# Nanobody interface with an Actinoplanes VOC domain-containing protein

The target was the VOC domain-containing protein from Actinoplanes sp. TBRC 11911.

Target sequence: MQILRTLVRIVVDSLDDSLPLFEDLTDTTGIRFPYREWQIGIAQDFLLVQIPAGTGPAWVIQALCVVDELSETLQTLTDGGAEILRGPTDVPSGRNIIARHSDGMVIEYLLPNADMAKLLQTAG

Starting nanobody, numbered sequentially along the chain: DVQLVESGGGLVQPGGSLRLSCAASGDTSDIVVMGWYRQAPGKQRELVATIASDGRTNYADSVKGRFTISRDNAKNTVYLQMNSLRPEDTAVYYCNAISMDEYLSLFNYWGQGTLVTVSS

Co-folded model of the target and the binder:
Amino acid sequence: MQILRTLVRIVVDSLDDSLPLFEDLTDTTGIRFPYREWQIGIAQDFLLVQIPAGTGPAWVIQALCVVDELSETLQTLTDGGAEILRGPTDVPSGRNIIARHSDGMVIEYLLPNADMAKLLQTAG
Amino acid sequence: DVQLVESGGGLVQPGGSLRLSCAASGDTSDIVVMGWYRQAPGKQRELVATIASDGRTNYADSVKGRFTISRDNAKNTVYLQMNSLRPEDTAVYYCNAISMDEYLSLFNYWGQGTLVTVSS
């Protein structure tokens, strides 16, 4: 089992204030779009989310780890005392597990399908 | 599940114009961004342009002022108007769609690609 790539999710108060810093740090122009009541900005491996009060999900995924397999990943998570919040489940990008770690961090583990693997190759 | 179908590629002389189209079908309600990427022989696939569901656009520096991305929401179709074409624009152009779910997972969909050749 290897983590091939880590994508970070950051809850911010103001996307207008925060996204430019990450654009500068990554030397990229970010992609910005609304989703539901939220505003999303992406700069390279950073996903920033502005969540209006009272509209947030029960938990926020803080990171997405792309992995090369899920069986050993699941074993490692459960042996380490993590709570499996969802999965293993098929999703459009492959199969994932969402786990709450003992320190309270919520992390998504994604085994990419062929289409997502192509994206990761071309982006990397 | 989302399917993307590109059209509009072809052979064009330098300085010419082409318009690419990409029609999205299937579960399109959660598409948050659509865009165009291109891959020239021996090169990595690179971003050309994106358009978000709220109409925000982004362009690669190499195409700014020459290419325009637009969207017809009623048809779930995105267009790339390519003007002042150069031999360096020769590539396979791929349509891309990004969807998101309530857990903030991103899902990428790709078309099969359409070839644009800019040559005398």

All structures here were computed, and every effect on binding is a prediction drawn from them rather than a measurement.

## The loops facing target residues 29–35

Step 1 made D101L in CDR3 of the starting design, and predicted binding was much weaker. The aspartate had only grazed target Y35, and with leucine the complex could not be modeled reliably. So light a contact does not explain the loss, though the aspartate may have supported the loop's shape. The starting design remained the parent, the design on which the next edit was made.

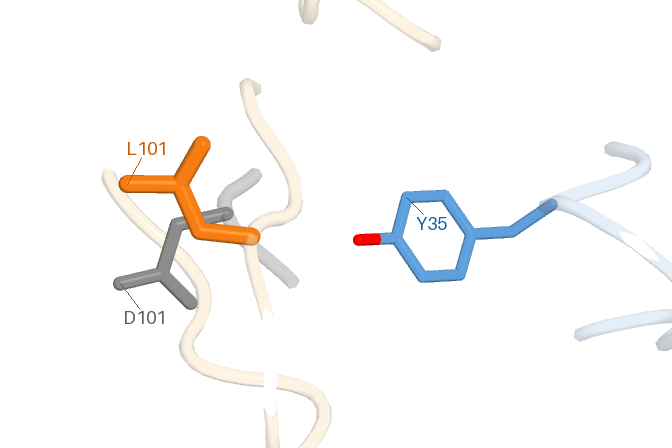
D101L beside target Y35, with the old side chain in gray, the new one in orange and the target in blue. Throughout, dashed lines are the polar contacts of just the one model drawn; the text goes by what most predictions agree on, which may be fewer bonds.

Step 2 paired R56D in CDR2 with E102Q in CDR3 and was predicted to diminish binding. In the parent, R56 lay against target R32 despite their shared positive charge, and the backbone of E102 hydrogen-bonded to target Y35. An acid near that arginine might seem favorable, but the variant had no dependable placement, and neither edit could be blamed alone. Both were dropped.

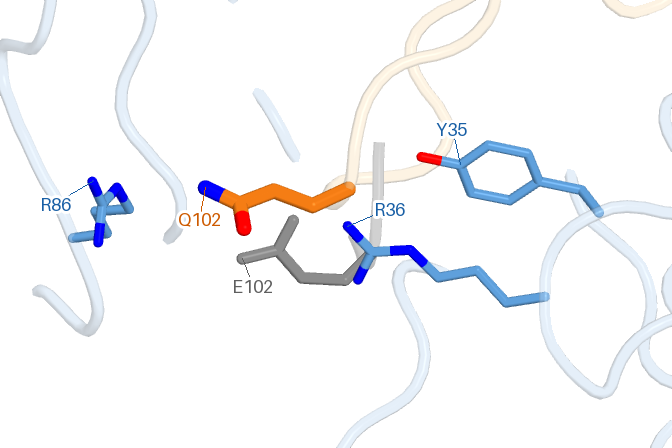
E102Q with target Y35, R36 and R86.

In step 3, N58D in CDR2 was predicted to be tolerated, with binding about unchanged. The asparagine had hydrogen-bonded to the backbone of target G30, whereas aspartate only skimmed target residues 29–32. New contacts may have compensated, as binder L47, T50 and L104 met target T29, I31 and Y35, respectively. The parent kept N58.

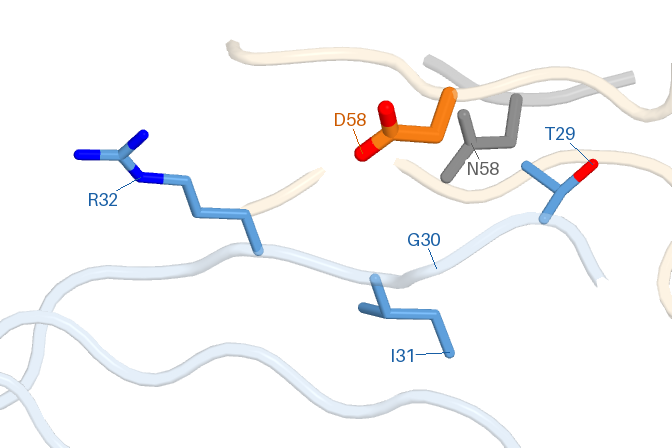
N58D alongside target T29, G30, I31 and R32.

Step 4 introduced D30W in CDR1, an edit predicted to be severely damaging. The aspartate had made only glancing contact with target Y35, and the tryptophan variant gave no trustworthy binding arrangement. A bulky ring may have been hard to accommodate at this edge, but the contacts did not establish a cause. The edit was discarded.

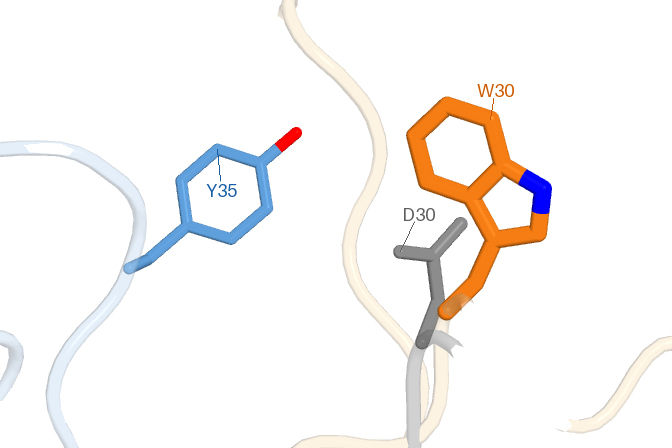
D30W next to target Y35.

## The base of CDR3 and the end of CDR2

With N108G in CDR3, step 5 gave stronger predicted binding. The asparagine had rested on L119 in a target helix, while glycine only brushed target D115, M116 and L119. Binder I98 now reached L119, and framework R45 settled against target K118 despite their like charges. Removing a polar side chain plausibly let the surrounding residues fit the helix better. This design became the parent.

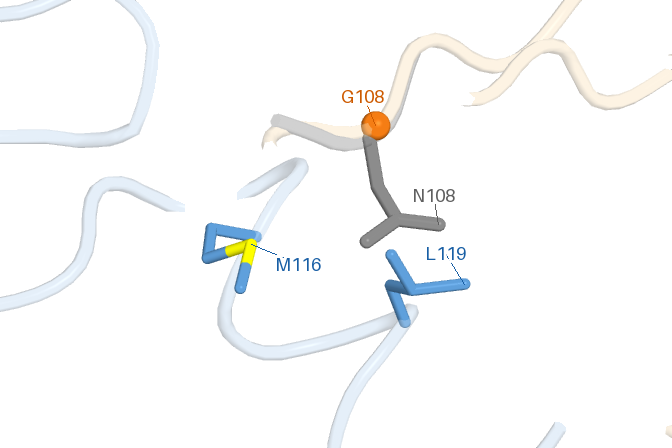
N108G with target M116 and L119.

Step 6 combined N58T in CDR2 with I98L in CDR3 and was predicted to boost binding. In this parent, N58 had only marginal contact with target T29 and G30, and threonine sat more firmly against T29. Leucine at 98 kept the hydrophobic contact with target L119. Elsewhere, binder T50 met target I31, the backbones of binder D101 and E102 hydrogen-bonded to target Y35, and binder L106 left target L47. A better fit along the target's 29–35 stretch may explain the gain, though neither edit was tested alone. Both were carried forward.

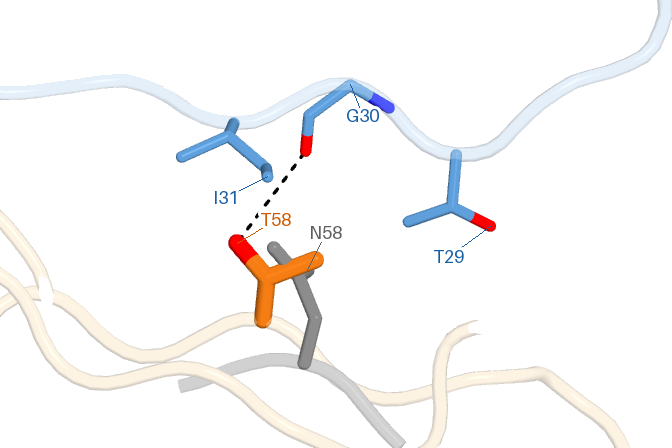
N58T beside target T29, G30 and I31.

## CDR3 and CDR2 against the target's strands and loops

Predicted binding was weaker after step 7, which made S105G in CDR3. The serine had hydrogen-bonded to E108 on a target strand, whereas glycine had only a faint contact with target R9. Binder Y103 also lost target I98, and binder L104 lost target Y35. The position appeared to benefit from a side chain that reached the target, and the parent retained serine.

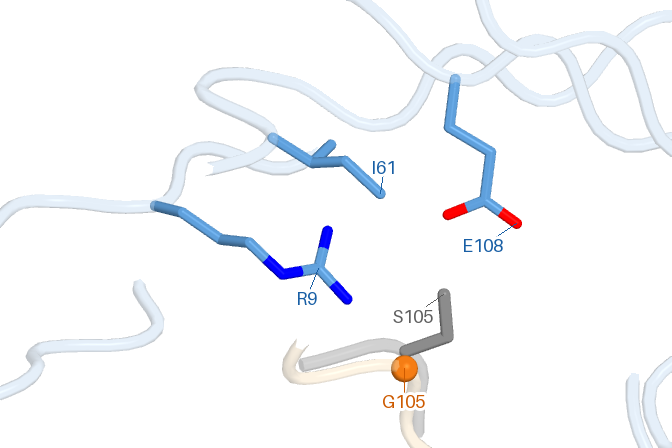
S105G with target R9, I61 and E108.

Step 8 made R56G in CDR2 and F107S in CDR3, and predicted binding stayed about level. Glycine gave up the contact with target R32, along with the closeness of two positive charges. Binder F107 had covered target V91, P92 and S93; serine kept the latter two and hydrogen-bonded to the S93 backbone. Framework W110 also gained contact with target T122. Gains and losses may have canceled, and the pair was not adopted.

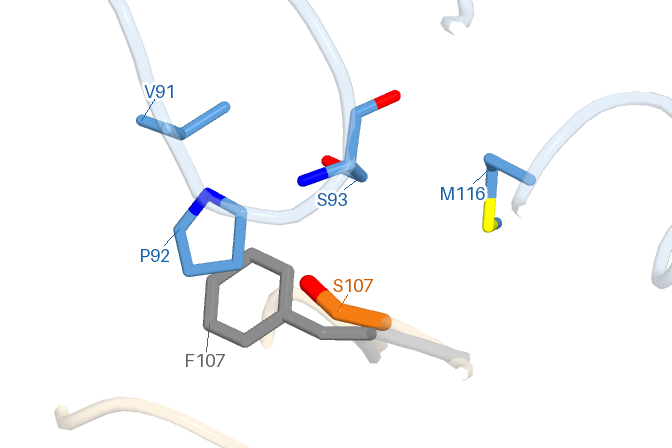
F107S with target V91, P92, S93 and M116.

In step 9, the CDR3 edit D101E was predicted to be damaging. Glutamate preserved the backbone hydrogen bond to target Y35 and added a salt bridge to target R86, but neighboring binder M100 lost its own backbone bond to Y35. Together with D101L, this suggested that aspartate supported a local loop geometry that charge alone could not preserve. The parent was unchanged.

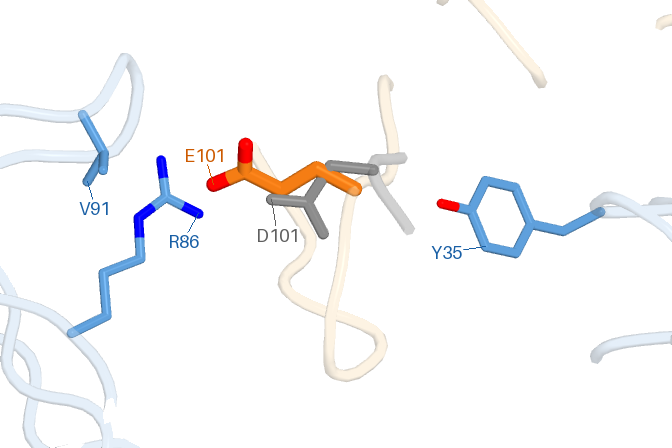
D101E with target Y35, R86 and V91.

Step 10 joined D54I in CDR2 to Y109H in CDR3, giving weaker predicted binding. Isoleucine lay against target P34, as aspartate had. Binder Y109 had leaned on target P92, while histidine lost that contact and only grazed target D115. Aromatic rings pair well with proline, so this loss was a plausible cause, but the two edits were not separated. Neither was kept.

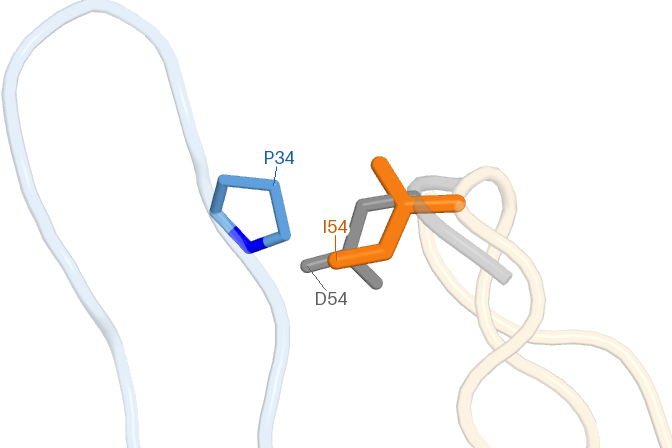
D54I next to target P34.

## The middle of CDR3

Step 11 placed L106N in CDR3 and was predicted to diminish binding sharply. The leucine had made a hydrophobic contact with target I42, whereas asparagine scarcely reached target R9, I42 and L47. Binder L98 shifted from target L119 to F33, and framework Y37 lost target T122. A polar amide probably suited this greasy patch poorly and disturbed the fit against the helix as well. Leucine stayed.

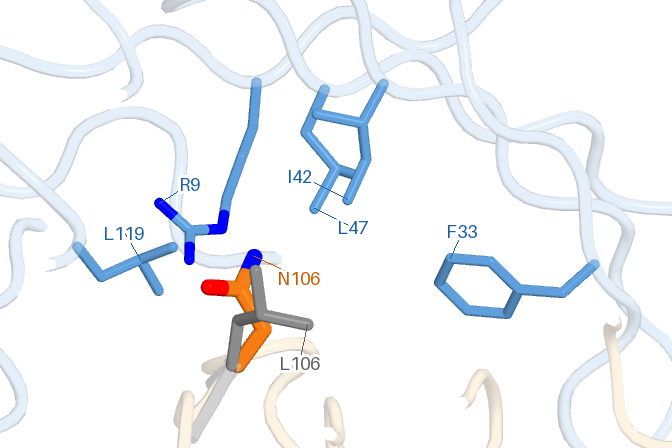
L106N among target R9, F33, I42, L47 and L119.

For step 12, D101P and L104M were made together in CDR3, and predicted binding was far weaker. Proline kept the backbone hydrogen bond to target Y35. Methionine, like leucine, bonded through its backbone to target R9 and touched target Y35, W38 and V49. Binder M100, however, lost both its backbone bond to Y35 and its contact with target I40. This resembled D101E and fitted a structural role for the aspartate, although L104M may have contributed. Both edits were set aside.

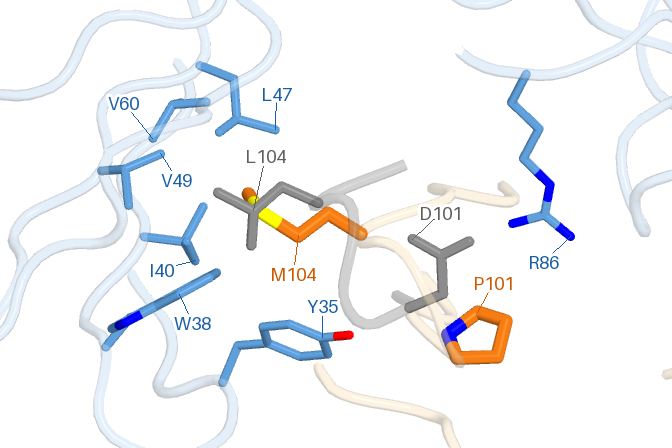
L104M and D101P with target residues including Y35, W38, I40, V49 and R86.

Step 13 made S105L in CDR3, which was predicted to be advantageous. Serine's hydrogen bond to target E108 gave way to leucine packing against target I61 and E108. Binder D30 gained packing and a hydrogen bond with target Y35, while the backbones of binder D101 and E102 lost their bonds to it. Binder Y103 exchanged target I98 for A58. Added nonpolar contact seemed to outweigh the lost hydrogen bonds, and this design became the parent.

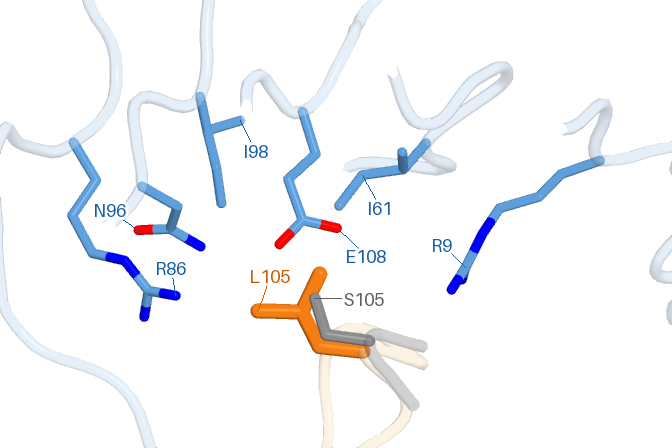
S105L with target R9, I61, R86, N96, I98 and E108.

At the same position, step 14 made L105F, and predicted binding was weaker. Phenylalanine kept target I61 and E108 and also reached target I98. Binder E102 regained its backbone bond to target Y35, and binder L106 met target I42. However, binder D30 lost its hold on Y35, and binder Y103 left target A58. The larger, stiffer ring may have gained its contacts at the expense of the wider fit. The parent kept leucine.

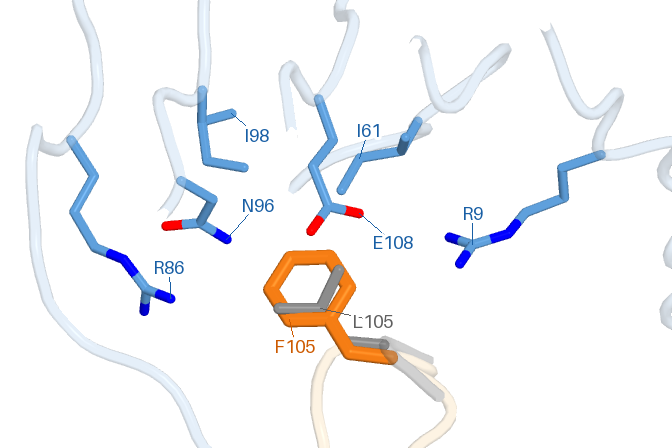
L105F with target R9, I61, R86, N96, I98 and E108.

In step 15, L104V in CDR3 was predicted to be tolerated, with no clear change in binding. Valine retained the backbone hydrogen bond to target R9 and the contact with target W38, but fell short of target V49 and P57. Binder L106 gained target I42, while binder T58 lost target T29 and G30, and framework R45 lost a backbone bond to target A123. The retained contacts may have been the ones that mattered most at 104. The edit was not carried forward.

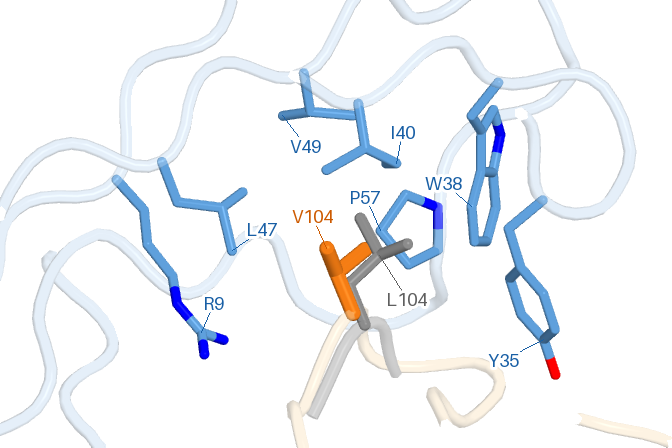
L104V with target residues including R9, W38, V49 and P57.

## The interface as a whole

The best design came from step 13 and carried N58T, I98L, S105L and N108G. Its predicted binding was much stronger than that of the starting nanobody, and its interface was modeled with confidence.

Final sequence: DVQLVESGGGLVQPGGSLRLSCAASGDTSDIVVMGWYRQAPGKQRELVATIASDGRTTYADSVKGRFTISRDNAKNTVYLQMNSLRPEDTAVYYCNALSMDEYLLLFGYWGQGTLVTVSS

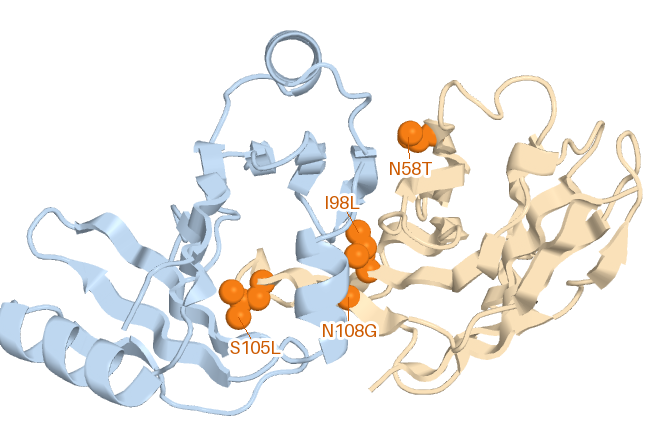
The final complex, with the target in pale blue, the binder in pale orange and side chains that differ from the start as orange spheres.

The predictions favored a largely hydrophobic CDR3 anchored by backbone hydrogen bonds. Binder M100 lay against target F33, Y35 and I40 and bonded to Y35, while leucine or valine at binder position 104 met target W38 and bonded to target R9. At binder position 105, facing target I61 and E108, leucine was the best residue tried. Beside the target helix bearing L119, the preference was for glycine at binder position 108, with binder L98 and W110 supplying the packing. Binder V32, V33, T50, A52 and T58 covered the target's 29–35 stretch, although the benefit of T58 and L98 was seen only as a pair.

The predictions also favored keeping the binder's aspartates at 30 and 101 and its leucine at 106, even where their direct contacts looked sparse. They argued against tryptophan at 30, a polar amide at 106, glycine or phenylalanine at 105, and every replacement tried at 101, including one that added a salt bridge.